A protein surface that mixes greasy and charged side chains poses an awkward chemical problem. Covering a leucine releases ordered water, but covering the glutamate or lysine beside it strips away water that the charge needs. The site considered here, on a bacterial arsenate reductase, was such a surface: mostly helical, with leucines scattered among acidic and basic residues. The binder was a nanobody of 113 residues.

Target sequence: MDYKAVHIVEETPSQEVILNWLETSGFELKQFFNTSGIKYRELGLKDKVGSLSNQEAAELLASDGMLLKRPILVENGTVKQIGYRKPYEELGLK

Starting nanobody: QVQLVESGGGLVQPGRSLRLSCAASGYTFTPVLMAWYRQAPGKQRELVASILSHGLASYADSVKGRFTISRDNGKNTVYLQMNSLKPEDTAVYYCNVDVTNYWGQGTQVTVSS

In silico complex, binder last:
């Protein structure tokens, strides 16, 4: 396993990084939001995320560390898993 | 640097109205999300209303039907129209843009007979 190409993202990345993820990784925009989080609920984002462009979502996700769903598993710049769903060993991490 | 300036507060009787304004300066683009919060003495700051750049708004249950949030994107200004004011609306009101940690001094609203 080439772990240099595999990275678990636990800190909020830049707006440019998030925008690239939204445009290239095949995940739906809502999947990047911490929908169980206090900020998501307080801001009424459930009713707003369907109206966001990728650029708008990236701006919000980069602005507050409580909005982005974490951890994010990245391989070669592409998101492989959002949140902890599969044991990382099943994804080939050693 | 971003600066937030709230205005429009005051002392009013129950049932009356106030309109708050908040200008955000130091931005070179239109904020995606603008919001109003309030903080009563001894309480935590709470969200009152929020609005996206294209006008989709949401409100805390305690103010639905009485308060209306709006914005002027050309001026990076957010407004809060507060109708049918109640004593429990007494607080310092703060605006916020894009969920940042930047806060102004706020504007005091006092509803008392």

All structures and effects described here came from a structure prediction model, and real binding may differ. Residues are numbered sequentially along each chain, not by an antibody scheme.

At the start, the nanobody's CDR1 lay against the target's Leu43, Glu56, Glu59 and Leu60. CDR2 met Leu43, Lys48 and Leu52, while CDR3 reached Lys39, Leu43, Glu59, Ser63, Asp64 and Leu67. In each round a script edited the best design so far, the incumbent, and the variant was compared with it.

Round 1 tried V32N in CDR1, which was predicted to destabilize the complex greatly. The binder's Val32 had rested against the target's Glu56, Glu59 and Leu60, and with asparagine the model could not place the nanobody reliably. A polar amide was probably a poor substitute for a surface that could cover leucine and the carbon stems of the glutamates. The starting design remained the incumbent.

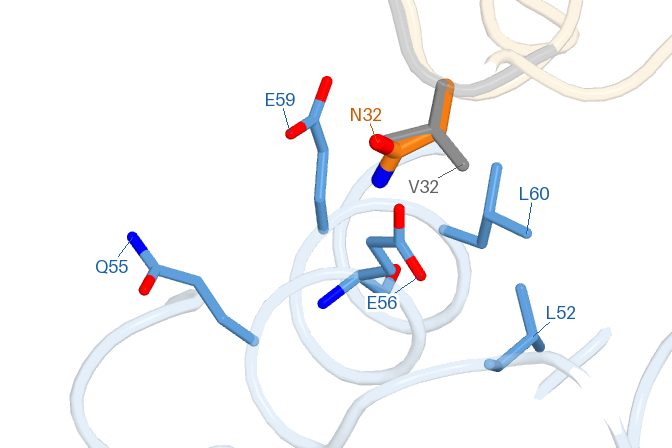
V32N overlaid on the earlier pose near target Glu56, Glu59 and Leu60, with the old side chain gray, the new one orange and target residues blue. Dashes in these pictures mark polar contacts in a single prediction; some don't hold up in repeat predictions, and the text doesn't count them.

Round 2 combined H54N in CDR2 with D98N in CDR3, and a large stabilization was predicted. The binder's His54 had only grazed the target's Ser51, whereas Asn54 hydrogen bonded to it. Asp98 had held a negative charge close to the target's Glu59. Asn98, similar in shape but neutral, hydrogen bonded to that glutamate, added contact with Leu60 and kept the backbone hydrogen bond to Ser63. Turning a repulsion into a hydrogen bond was a plausible benefit, although this round could not divide the credit. Both edits were carried forward.

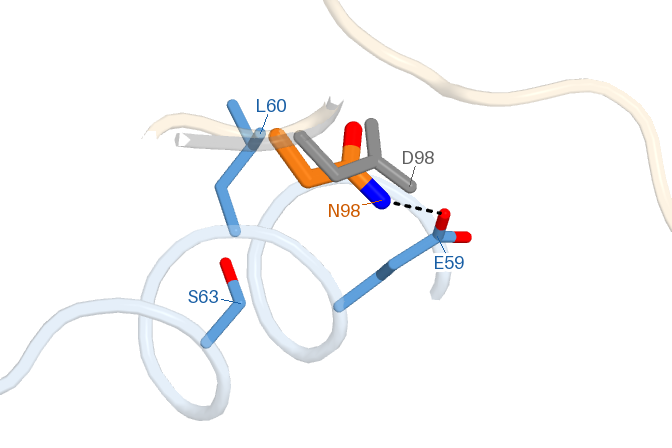
D98N with target Glu59, Leu60 and Ser63.

In round 3, S50G in CDR2 was predicted to destabilize the complex severely. The binder's Ser50 had hydrogen bonded to the target's Lys48 and to the backbone of Leu43, and glycine made no lasting contact. The binder's Leu33 also traded its contact with Lys48 for Leu60. Deleting the side chain apparently removed an anchor without supplying a replacement, and the edit was dropped.

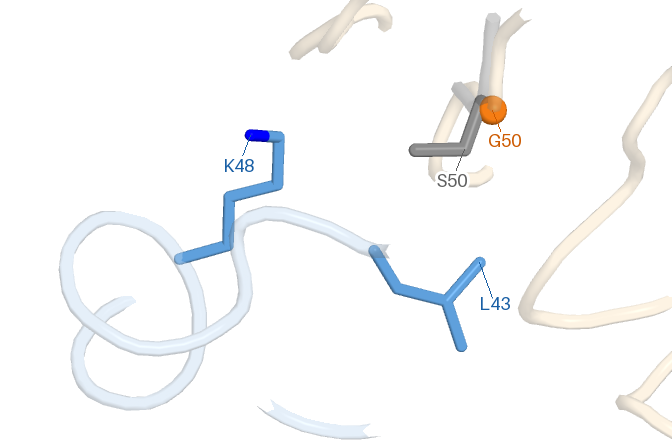
S50G with target Leu43 and Lys48.

N98G, in round 4, was predicted to leave the complex far less stable. Glycine retained the backbone hydrogen bond to the target's Ser63 but lost the side-chain contacts with Glu59 and Leu60. Next door, the binder's Val99 left Lys39 and Leu67 and touched Ser63. Glycine is uncharged too, so merely lacking a negative charge seemed insufficient here. Asn98 stayed.

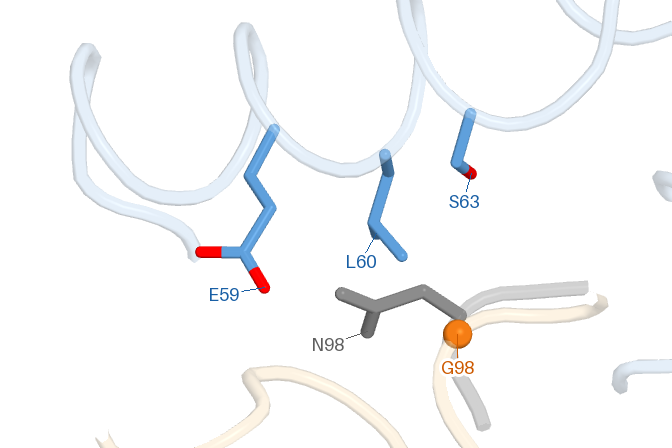
N98G with target Glu59, Leu60 and Ser63.

Round 5 brought L33D in CDR1 and a steep predicted loss of stability. The binder's Leu33 had nestled against the target's Leu43 and Lys48, and the variant had no dependable pose. An aspartate near a lysine might look attractive, but it probably could not repay the cost of burying a charge against leucine. The edit was discarded.

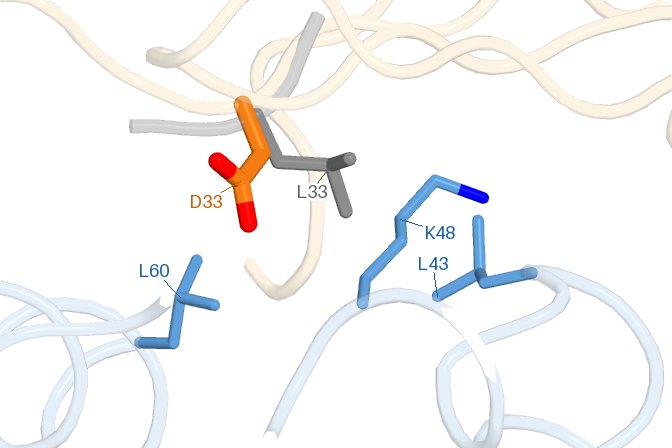
L33D overlaid on the earlier pose near target Leu43, Lys48 and Leu60.

Round 6 paired T30N in CDR1 with S53R in CDR2, which together were predicted to stabilize the complex. The binder's Thr30 had scarcely reached the target's Glu59, and Asn30 had no steady partner. Ser53 had hydrogen bonded to Glu56, while Arg53 formed salt bridges with Glu56 and Glu59. Arginine's long reach and broad positive group suit neighboring carboxylates, although neither edit was tested alone. The pair entered the incumbent.

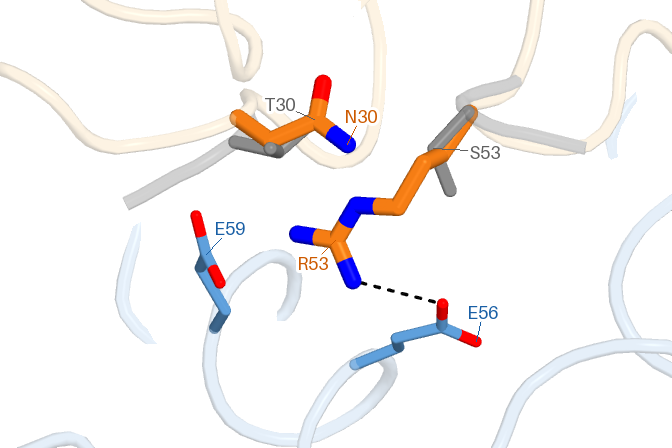
S53R and T30N with target Glu56 and Glu59.

For L33Q with S50E, in round 7, the prediction was a much less stable complex. No trustworthy pose remained to replace the binder's Leu33 packing and Ser50 hydrogen bonds, all directed at the target's Leu43 and Lys48. Glutamine made a greasy position polar, and glutamate, unlike serine, cannot donate a hydrogen bond to a backbone carbonyl. Either could have been responsible, and neither was kept.

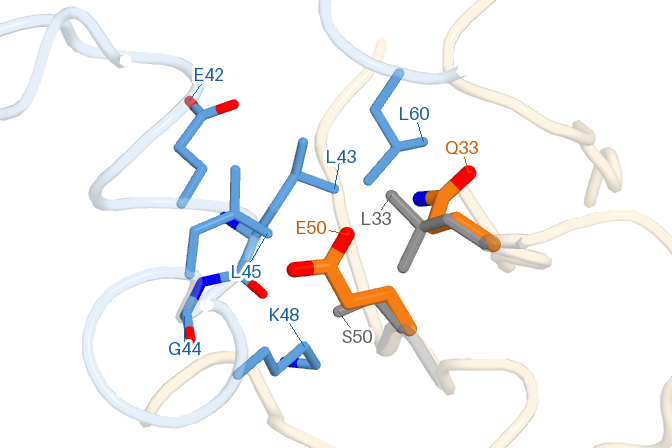
S50E and L33Q overlaid on the earlier pose near target Leu43, Lys48 and Leu60.

Round 8 joined P31R in CDR1 to S58G in CDR2, a combination predicted to destabilize the complex sharply. The binder's Pro31 had only brushed the target's Glu59, while Ser58 had hydrogen bonded to Lys48 and the Leu43 backbone. The variant's placement was too uncertain to interpret. Losing the hydroxyl or the proline's rigidity might have mattered, and the incumbent stood.

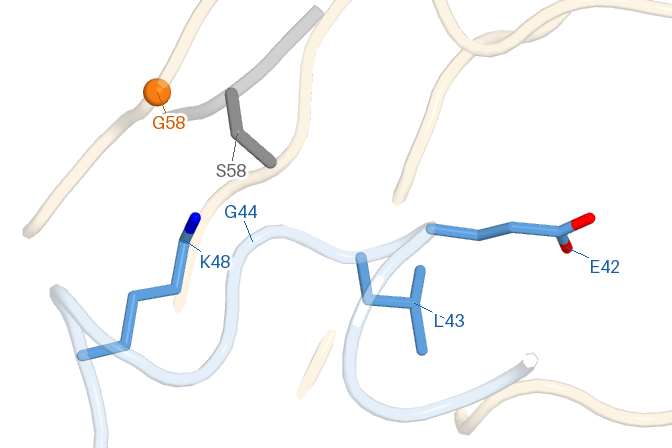
S58G with target Glu42, Leu43, Gly44 and Lys48.

In round 9, V99H in CDR3 was predicted to cost a great deal of stability. The binder's Val99 had leaned on the target's Lys39, Leu43 and Leu67. Histidine gained hydrogen bonds to Lys39 and Asp64 but left Leu67. Elsewhere, the binder's Ser58 lost its bond to the Leu43 backbone, and Asn98 stopped packing against Glu59. The ring may have been too bulky to fit without disturbing the rest of the interface, and it was not retained.

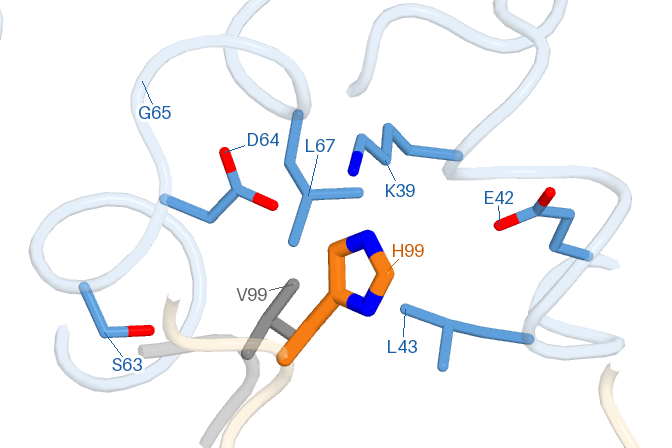
V99H with target Lys39, Leu43, Asp64 and Leu67.

Round 10 made two CDR2 edits, S50Y and L56T, and predicted stability was essentially unchanged. The binder's Tyr50 still hydrogen bonded to the target's Leu43 backbone and now packed against that residue, but lost the bond to Lys48. Thr56 touched Lys48 as leucine had. The binder's Asn101 gained hydrogen bonds to Asp64, while its Leu33 left Leu43 and Lys48 and its Leu52 left the target's own Leu52. Gains and losses seemed to cancel, so the incumbent was kept.

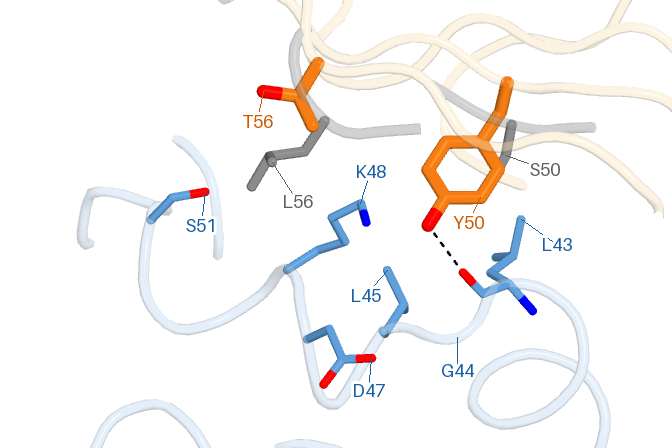
S50Y and L56T with target Leu43, Gly44 and Lys48.

S58Q followed in round 11 and was predicted to destabilize the complex strongly. Glutamine lay against the target's Gly44 and Lys48 without reproducing serine's hydrogen bonds. The binder's Ser50 also lost its bond to the Leu43 backbone, and Asn54 its bond to Ser51. Glutamine is polar, but its extra length probably put the amide beyond the partners that a short hydroxyl had met. Ser58 stayed.

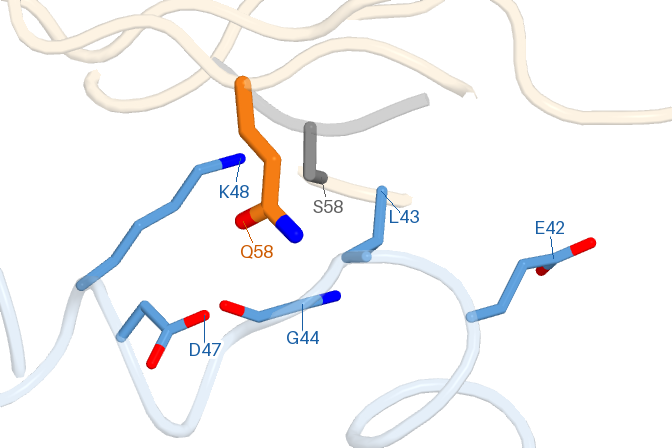
S58Q with target Leu43, Gly44 and Lys48.

Round 12 revisited N98G, now with Asn30 and Arg53 present, and again a large destabilization was predicted. The binder's Asn98 had engaged the target's Glu59 and Leu60, whereas glycine made only a glancing contact with Leu43, and Val99 picked up Ser63. Arg53's salt bridge to Glu59 apparently could not make up for the missing amide. The edit was dropped.

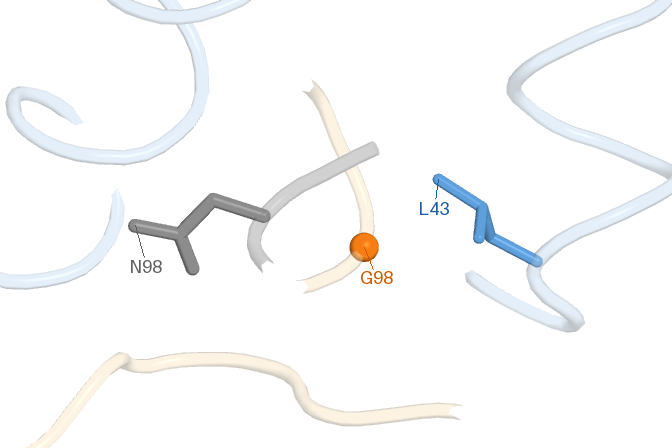
N98G near target Leu43, with the old binder overlaid on the new pose.

Round 13 restored the starting residue with N98D, which was predicted to destabilize the complex. The binder's Asp98 touched the target's Leu60 and made a backbone hydrogen bond to Ser63, but like charges replaced the hydrogen bond to Glu59. This reversal isolated one edit from round 2 and supported the inference that the neutral amide helped in its own right. Asn98 was retained.

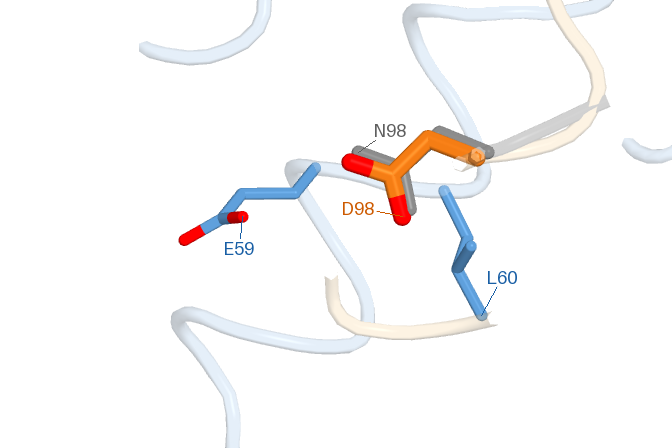
N98D with target Glu59 and Leu60.

In round 14, S58H and N98R together were predicted to make the complex much less stable. The binder's His58 rested on the target's Leu43 and Gly44 without serine's hydrogen bonds. Arg98 barely reached Ser63 and made no salt bridge to Glu59, a reminder that opposite charges need suitable geometry to pair. The binder's framework Tyr37 gained a hydrogen bond to Glu42, while Leu33 lost Lys48. Blame could not be assigned to either edit, and both were discarded.

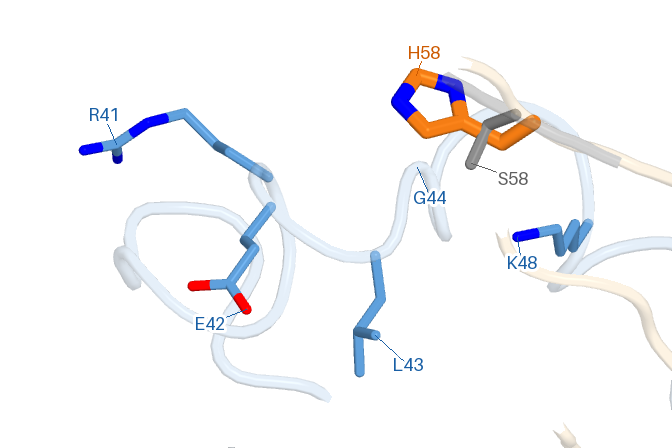
S58H with target Glu42, Leu43, Gly44 and Lys48.

Round 15 tested S50I with V99P, and predicted stability fell steeply as the pose shifted. The binder's Ile50 touched the target's Leu43 but had no hydroxyl for hydrogen bonding. Pro99 sat against Glu59, Leu60 and Ser63, away from valine's partners. The binder's framework Leu47 came off Glu42 and Leu43, and Leu33 came off Lys48. A lost anchor, a constrained CDR3 backbone or both could have moved the nanobody. The incumbent stood.

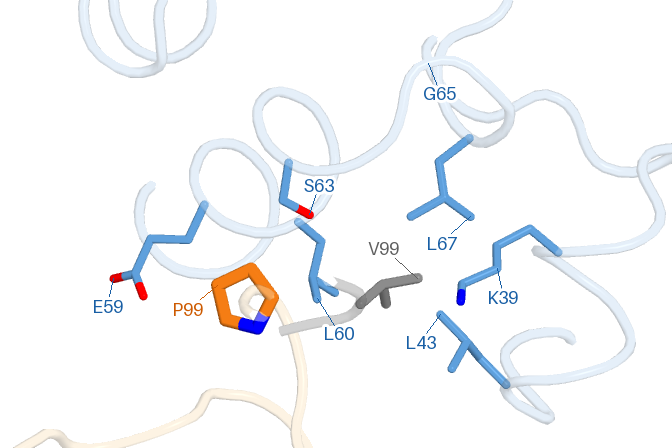
V99P with target Lys39, Leu43, Glu59, Leu60, Ser63 and Leu67.

V99S, in round 16, was predicted to stabilize the complex. The binder's Ser99 gave up valine's greasy contacts with the target's Leu43 and Leu67, but hydrogen bonded to Lys39 and Asp64. Histidine had found the same partners while disrupting other contacts. Serine probably succeeded because its hydroxyl, which can both donate and accept, served the charged pair with little bulk. This variant became the incumbent.

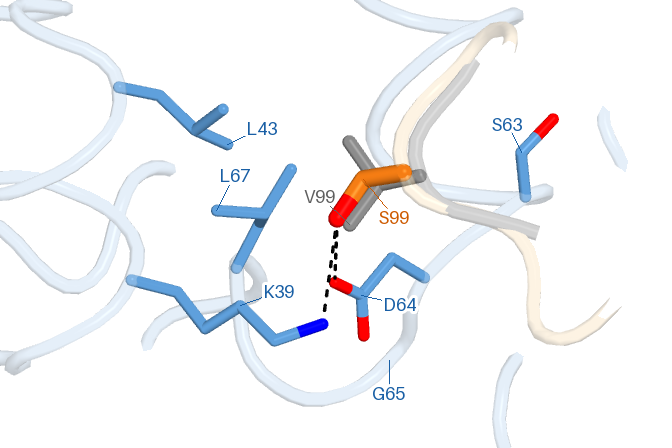
V99S with target Lys39, Leu43, Asp64 and Leu67.

Round 17 tried S99F, for which a large destabilization was predicted. Phenylalanine lay against the target's Leu43, Asp64 and Leu67, and the binder's Asn98 regained its backbone bond to Ser63, but the hydrogen bonds to Lys39 and Asp64 vanished. A large nonpolar ring presumably crowded the site and covered a carboxylate without offering it a partner. Ser99 stayed.

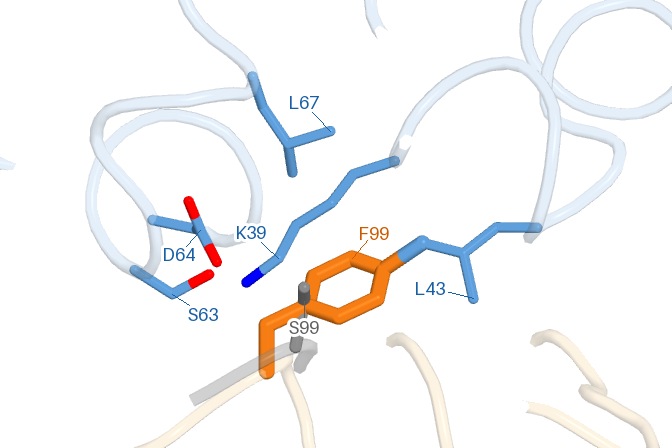
S99F with target Lys39, Leu43, Asp64 and Leu67.

The best design overall came from round 16 and carried T30N, S53R, H54N, D98N and V99S. Its interface was modelled with confidence, and its complex was predicted to be far more stable than the starting one.

Final nanobody: QVQLVESGGGLVQPGRSLRLSCAASGYTFNPVLMAWYRQAPGKQRELVASILRNGLASYADSVKGRFTISRDNGKNTVYLQMNSLKPEDTAVYYCNVNSTNYWGQGTQVTVSS

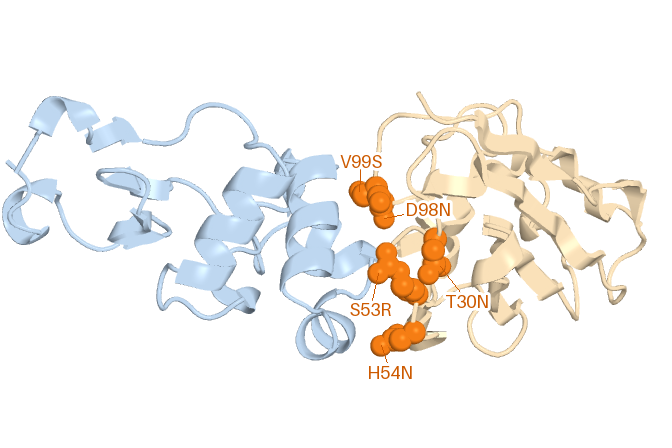
The final complex, with the target pale blue, the binder pale orange and side chains that differ from the start shown as orange spheres.

Taken together, the predictions favored nonpolar side chains at binder positions 32 and 33, covering the target's Leu60 and Leu43. They favored hydroxyls at binder positions 50 and 58 for the target's Lys48 and Leu43 backbone: serine at 58, and serine at 50 too, although tyrosine was tolerated there alongside L56T. Facing the target's Glu59, binder position 98 did best with a neutral amide, and between Lys39 and Asp64, position 99 did best with a small hydroxyl. The binder's Arg53, against Glu56 and Glu59, and Asn54, against Ser51, also appeared well suited, though each arrived with another edit.

The predictions argued against making binder positions 32 or 33 polar, stripping 50 or 98 down to glycine, placing an acid at 98, lengthening the side chain at 58, or putting a bulky ring at 99. They favored a binder that kept the central leucines covered and met the surrounding charges with polar groups of just the right reach.